Biochemist: The target is a DUF1934 domain-containing protein from a Tissierellia bacterium: MKSKVLIHMETVFDKNGEFEDRMVFFTEGEMEKCAGAYCYHYDESALYPSSEELVGMLEIGDGYVTRSVSGMESYVMHFREHHRDRVVLDSDYGPLKLTLLTEKIDSNLVEGLGKVKLTYQVIFAQTNKMMNEITITIEGQKQ

The starting binder is a nanobody, numbered sequentially along its chain: QVQLQESGGGLVQPGGSLRLSCAASGTSYLSVLMGWYRQAPGKERELVASIIRWGAADYAESVEGRFTISRDNVKNTLYLQMNSLKPEDTAMYYCRDSIRKSWGQGTQVTVSS

Modelled complex:
Amino acid sequence: MKSKVLIHMETVFDKNGEFEDRMVFFTEGEMEKCAGAYCYHYDESALYPSSEELVGMLEIGDGYVTRSVSGMESYVMHFREHHRDRVVLDSDYGPLKLTLLTEKIDSNLVEGLGKVKLTYQVIFAQTNKMMNEITITIEGQKQ
Amino acid sequence: QVQLQESGGGLVQPGGSLRLSCAASGTSYLSVLMGWYRQAPGKERELVASIIRWGAADYAESVEGRFTISRDNVKNTLYLQMNSLKPEDTAMYYCRDSIRKSWGQGTQVTVSS
């Protein structure tokens, strides 16, 4: 059974030891229970008046979060505390790889609703890294 | 296709600074992978810097420590701060959306005494 939800994602980027940049994303989505986890799907391009579709998906289970984006651009991020994940971006000069290192997952979900906070590093080109913090807030809506 | 428009080029003395901007026109957003390229007369277009949506960046060795790429994902604008400019930085600078395979039209940077 799919339930309608409101999804709020706020990402804060740590630049030179200061949180200088912020990205906020708010959209309607659908939630369903899947194999011991909760799965969400939503229109990732909802903040952009665009002819390009971009589908966002989340899977949140015990001790992990998987975030997928597909459409005009495609990538998958796997988050699990102290896990190193390789993210591959398809580009016109071949696959480009970056590394995610999950520092912490703080999850307070009840039946798929509530708040999840991820703290992780994004490492690009082996030598450049950025510390990110994403807060995902999921609120129920009537069906 | 996204249309990209660069601005901020110009004539500057060695040691000077310029800040380039690249705005996505219309209703498009900057893709996950954006970059700046440059092309001097008679040379091939070369990567200067690239940046992913989450802020991590990579630089060509020739500009590292002098140039800073950044992006504003709310305004959908890409920037290149160029400091300590040298005559060899003289080129047409291009914004690149590496996912959509889109180029801007370029903005000229000329470093001359």

Structural biologist: Every structure here is computed, as is every judgment of whether binding rises, falls or holds; nothing is measured.

Biochemist: Does T27I/S50G/A56I bind more tightly or more loosely than the starting design?

Structural biologist: Far more loosely, by prediction. In the binder's CDR2, A56 rests on target F124, and the larger I56 also reaches V122, N128 and M130. But G50 gives up serine's faint touch on F124, and binder I52 loses that ring too. Position 27, in CDR1, remains peripheral. Extra contacts at one spot may come at the expense of neighbouring ones.

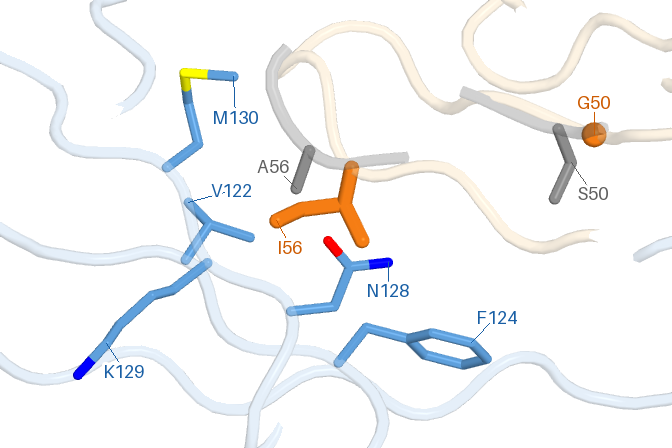
Binder mutations A56I and S50G near target V122, F124, N128 and M130, with old side chains gray, new ones orange and target residues blue. Here and below, any dashes link polar atoms that lie close in one sampled model; a bond that most other predictions lack is treated as absent in the text.

Biochemist: Does the binder do better with V32L/W54F/S98N?

Structural biologist: No, it is predicted to do worse. Binder W54, in CDR2, covers F13, Y75, M77 and L98 on the target's strands, whereas F54 meets only M77 and V122. The smaller ring plausibly underfills this hydrophobic patch. In CDR1, L32 keeps valine's backbone hydrogen bond to target E73 but no longer packs against it. Position 98, in CDR3, makes little contact either way.

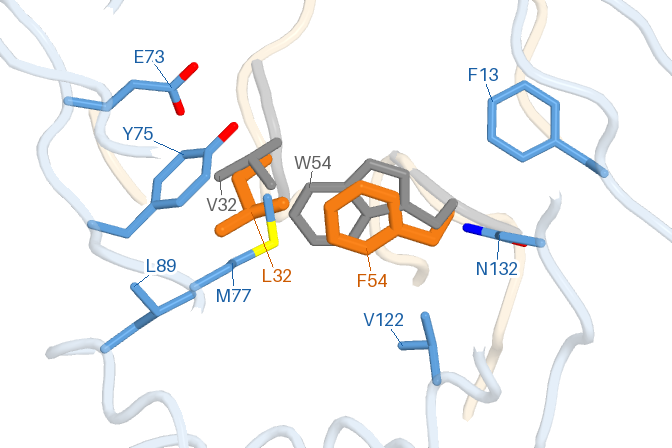
W54F and V32L beside target F13, E73, Y75, M77 and L89.

Biochemist: Does T27S/R96Y/S98P gain or lose affinity?

Structural biologist: Neither, in the prediction, so the starting design remains the running best. Binder S27 makes backbone hydrogen bonds with target loop residues S50 and S51, where threonine only grazed the loop. In CDR3, Y96 replaces arginine's salt bridge to target D92 with a hydrogen bond, and both Y96 and P98 lean on target Y93. However, binder Y29 and I99 let go of target M72, so gains and losses may cancel.

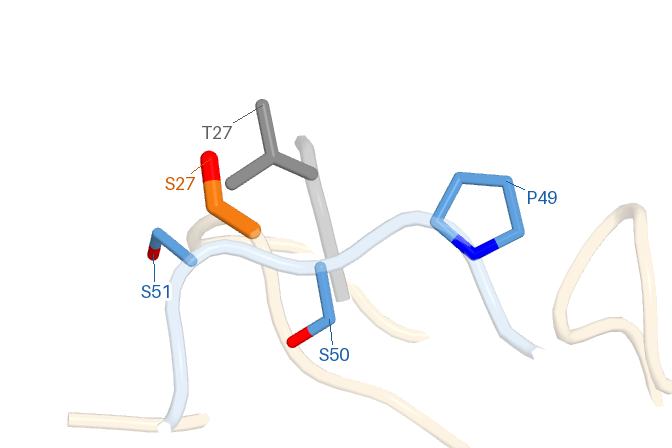
T27S next to target P49, S50 and S51.

Biochemist: Is S50Y/I51L/R53K a downgrade from the running best?

Structural biologist: No, it is a predicted upgrade, and all three CDR2 mutations carry forward. Where serine hardly reached the target, binder Y50 lies against L96 and F124, a hydrophobic surface well suited to an aromatic ring. K53 forms a salt bridge to target E44, replacing arginine's bonds to E73 and Y75, while L51 makes no lasting contact. The binder's framework joins in too, with Y37 hydrogen-bonding to target D92 and L47 meeting Y93. I suspect the new ring matters most, but nothing isolates it.

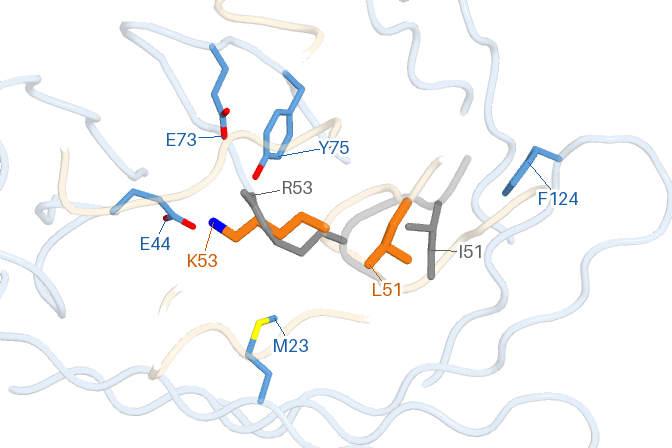
R53K and I51L with target E44, E73, Y75 and F124.

Biochemist: How would you classify Y50D/I52Y/G55R: enhancing, neutral or detrimental?

Structural biologist: Strongly detrimental in the prediction, with no reliable binding arrangement, so I can only reason from the old contacts. Aspartate would put a charge where binder Y50 covers target L96 and F124. Tyrosine may be too large for the place I52 occupies among target L89, L96 and L98, and R55 adds bulk near F13 and M130.

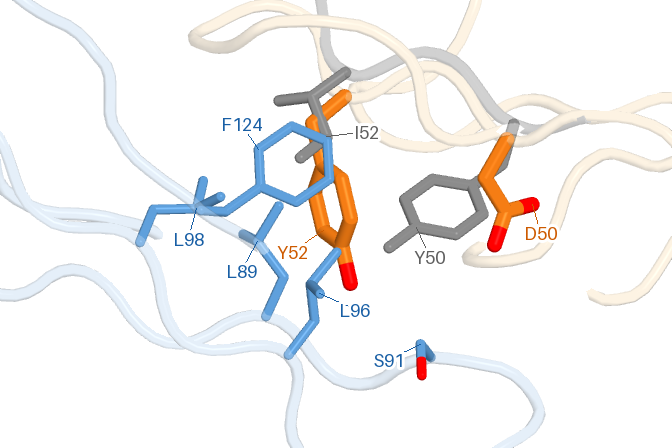
I52Y and Y50D, laid onto the earlier design's pose, near target L89, L96, L98 and F124.

Biochemist: Does Y50F/A57T/I99Y bind more tightly or more loosely than the running best?

Structural biologist: The modelled binding is looser. Binder F50 retains target L96 and F124 and adds Y93. T57, in CDR2, hydrogen-bonds to target N128, which alanine only brushed. Y99, in CDR3, keeps isoleucine's contact with M72 and adds E73 and a hydrogen bond to the D90 backbone. Binder Y29 does lose target S50 and E52, but the contacts don't really explain the decline.

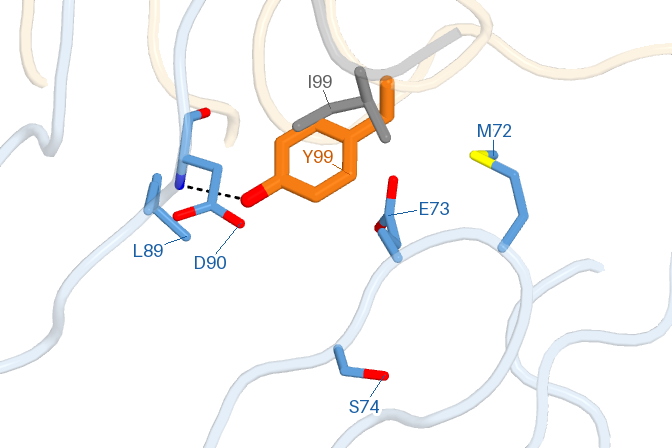
I99Y beside target M72, E73 and D90.

Biochemist: Is binding better with S31R/W54V/D58V?

Structural biologist: No, it is predicted to be much worse, and the nanobody docks differently. Binder W54 had been lying across target Y75, M77, V87 and L98, with a backbone hydrogen bond to N132; V54 finds only F19. R31, replacing a marginal CDR1 serine, forms a salt bridge to target D21, while CDR2 position 58 stays on F124. Losing the tryptophan plausibly removes an anchor that the new salt bridge cannot replace.

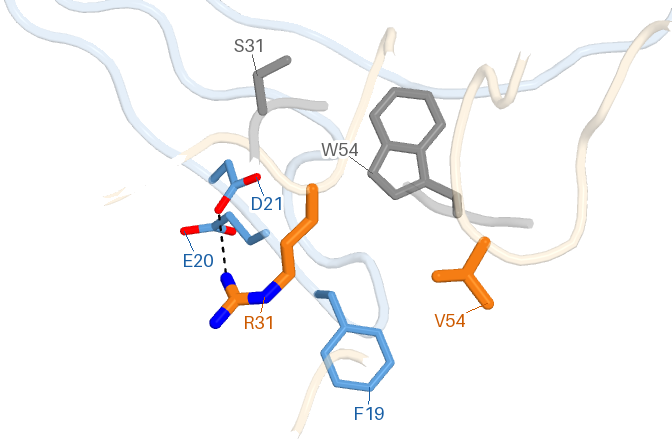
W54V and S31R near target F19, E20 and D21, with the old binder laid onto the new pose.

Biochemist: Does S28L/L33F/K101M gain or lose affinity?

Structural biologist: It loses a great deal of predicted affinity, and the binder shifts. In CDR1, F33 keeps leucine's contacts with target S91 and L96 and adds Y93. L28 loses serine's light touch on the target's Y48 to S50 stretch, and CDR3 position 101 stays marginal. Binder Y29 slips off target S45, S50 and E52, suggesting that added bulk displaces CDR1.

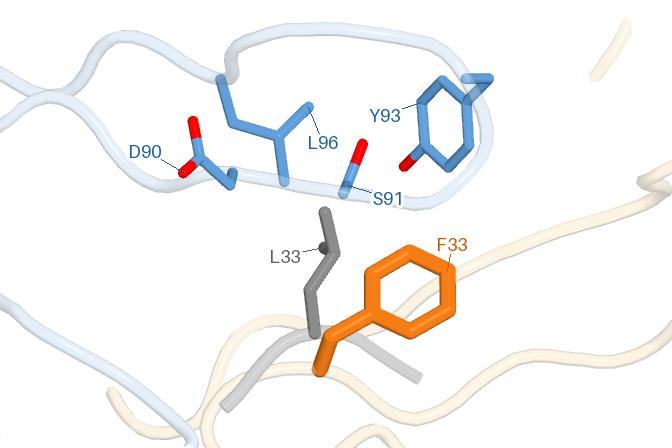
L33F with target S91, Y93 and L96.

Biochemist: Should V32L/Y50T/S98P count as a downgrade?

Structural biologist: Yes, a large predicted one, and no convincing complex emerges. Threonine is probably too short to cover target L96 and F124 as binder Y50 does. Proline removes the side chain of S98, which in the running best hydrogen-bonds to target D92. L32 may also fit less neatly than valine against target E73, Y75 and L89.

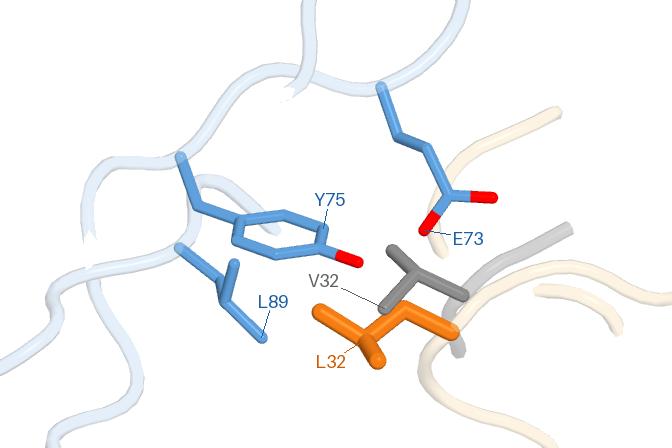
V32L near target E73, Y75 and L89.

Biochemist: Is Y29F/S31F/R100Y enhancing, neutral or detrimental?

Structural biologist: Severely detrimental, as computed, with the binder's placement left uncertain. Binder Y29 nestles among target S45, Y48, S50, E52, L54 and M72, and phenylalanine removes only its hydroxyl. The other mutations are more drastic: F31 puts a ring where a small serine skims target M72 and E73, and Y100 cannot make the salt bridge that CDR3's R100 forms with E52.

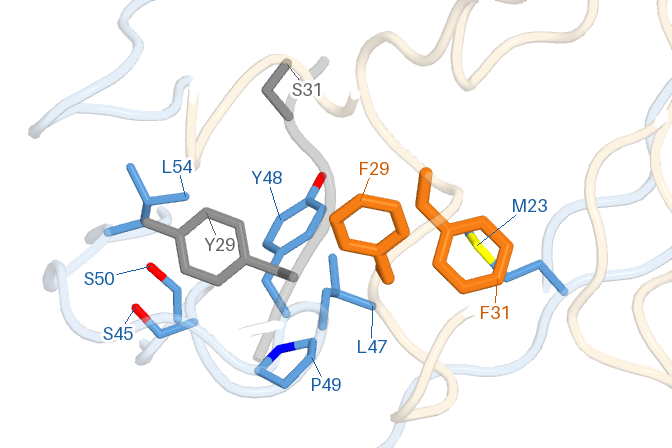
Y29F and S31F near target S45, Y48, S50 and L54.

Biochemist: Does S31L/Y50H/R96E hold the target more tightly or more loosely?

Structural biologist: Much more loosely, the prediction says, and it yields no trustworthy structure. Binder R96 pairs with target D92, so glutamate would turn attraction into repulsion. H50 offers target L96 and F124 a smaller, more polar ring, and L31 again enlarges that serine. Any of these could contribute.

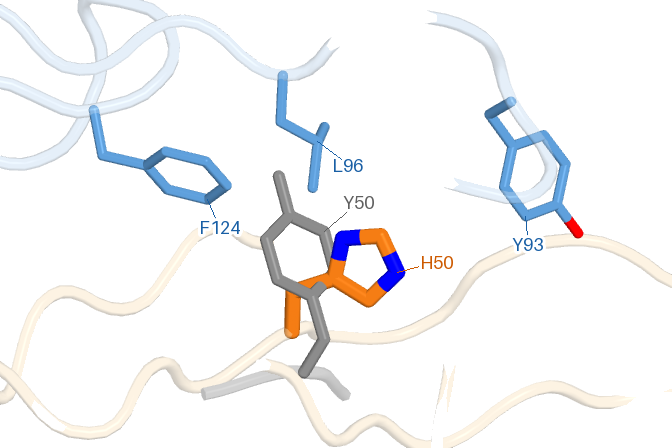
Y50H beside target Y93, L96 and F124.

Biochemist: Does G26R/I99V/R100Y improve binding?

Structural biologist: No, modelled binding is far worse and the pose moves. CDR1 position 26 stays clear of the target, and binder V99 keeps target M72 while adding E73. Y100, though, merely grazes Y48 and M72, where arginine packed on M72 and paired with E52. Binder Y29 also loses target S45, S50 and E52, so that salt bridge may help seat this whole edge.

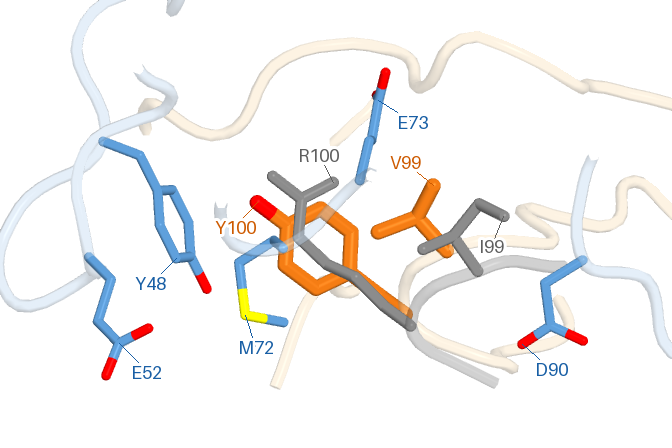
I99V and R100Y with target Y48, E52, M72 and E73.

Biochemist: Does S28G/Y29F/I52V gain or lose affinity?

Structural biologist: It gains predicted affinity and becomes the running best, with all three mutations kept. Binder F29 holds target S45, Y48, S50, L54 and M72, dropping only E52, so the hydroxyl seems dispensable. That points to S31F or R100Y as the trouble when F29 appeared earlier. G28 still only skims the target loop, and V52 keeps L89 and L98 while releasing L96. Smaller residues may let the loops settle, but the contacts offer no clear reason for the gain.

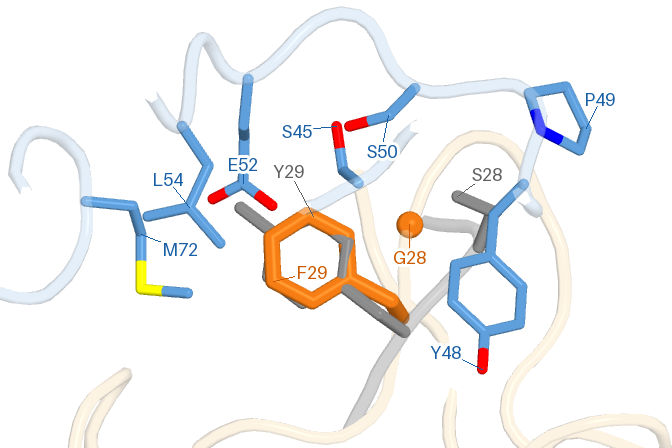
Y29F and S28G among target S45, Y48, S50, E52, L54 and M72.

Biochemist: Is F29M/Y50G/R100L a downgrade?

Structural biologist: Yes, a steep one by prediction, without a credible docked structure. Three of the binder's contacts change together: flexible methionine replaces the ring against target Y48 and L54, glycine leaves L96 and F124 without their tyrosine, and leucine cannot pair with E52. Their separate costs are unknown.

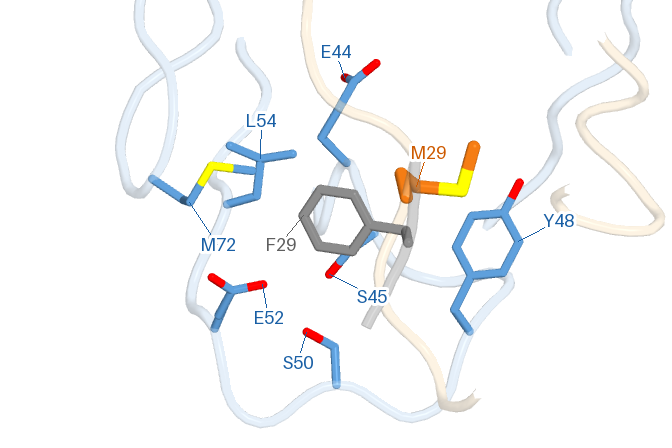
F29M, laid onto the earlier design's pose, near target Y48, L54 and M72.

Biochemist: How does G28L/Y50H/K53Y classify?

Structural biologist: As strongly detrimental in the calculation, which finds no dependable pose. Binder K53 now only brushes target F13, M23 and E44, so a lost salt bridge is an unlikely cause. Tyrosine there, or leucine at 28 beside the target loop, might crowd the interface, and H50 probably covers target L96 and F124 less well than tyrosine.

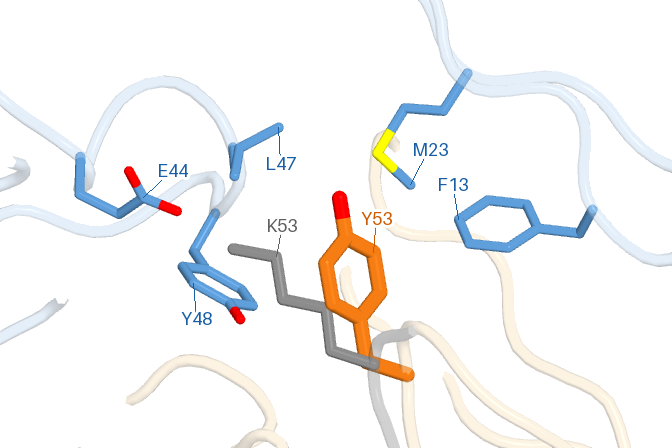
K53Y near target F13, M23 and E44.

Biochemist: Does S31Y/G55R/D58W bind more tightly or more loosely?

Structural biologist: Far more loosely, as predicted, with no well-defined complex. Each binder residue grows considerably: S31 near target M72 and E73, G55 near M130, and D58 against F124. There may be too little room, and glycine could also permit a CDR2 backbone turn that arginine disfavors.

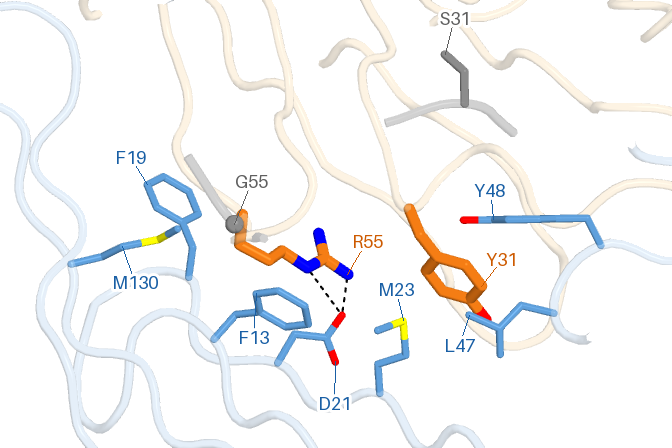
G55R and S31Y near target F13, F19, D21 and M130.

Biochemist: Does the binder fare better with G28Y/V52A/A56R?

Structural biologist: No, it is expected to fare much worse, and its position on the target is unresolved. Alanine probably falls short of target L89 and L98, which binder V52 reaches. Arginine brings length and charge to the spot where A56 meets target F124, and Y28 adds a bulky ring beside the target loop.

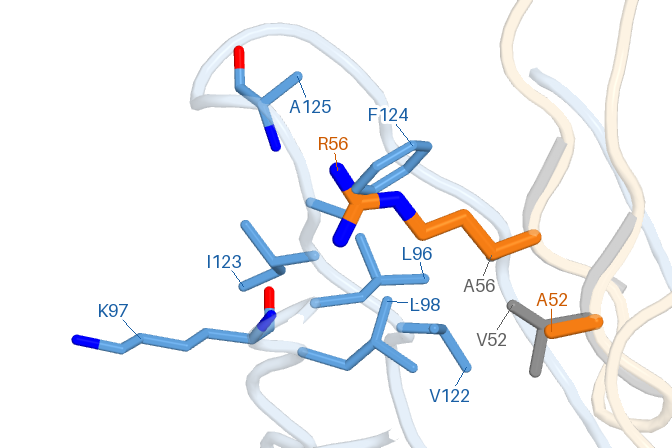
A56R and V52A, laid onto the earlier design's pose, near target L96, L98, V122 and F124.

Biochemist: Which design comes out best overall?

Structural biologist: The one carrying S28G/Y29F/S50Y/I51L/I52V/R53K, predicted to bind better than the start, with moderate confidence in its interface: QVQLQESGGGLVQPGGSLRLSCAASGTGFLSVLMGWYRQAPGKERELVAYLVKWGAADYAESVEGRFTISRDNVKNTLYLQMNSLKPEDTAMYYCRDSIRKSWGQGTQVTVSS

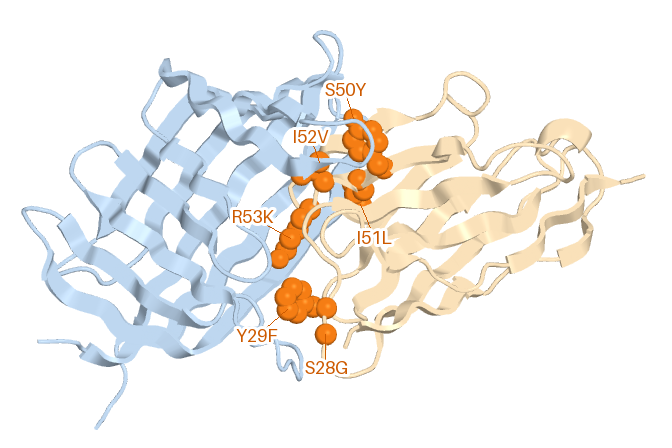
The whole final complex, with the target pale blue, the binder pale orange and side chains that differ from the start as orange spheres.

Biochemist: What does this target want from a binder?

Structural biologist: The predictions favor hydrophobic coverage of its strands: binder W54 over target Y75, M77, V87 and L98, Y50 over L96 and F124, and compact aliphatic residues at binder 32, 33 and 52 around target L89, L96 and L98. They also favor an aromatic ring at binder 29, against target Y48, L54 and M72.

Acidic residues in the target's loops supply the polar contacts. E52 pairs with binder R100, and D92 pairs with R96, supported by hydrogen bonds from Y37 and S98. A design with tyrosine at 96 holds level, so that charge may be replaceable.

Since every step combines mutations, the warnings are inferences. The predictions argue against shrinking binder W54, putting small or more polar residues in place of Y50, removing the charge at 100, or making 96 acidic. They also disfavor bulk at 28, 31, 55 and 56, where small residues appear to suit the fit even when they contribute little contact.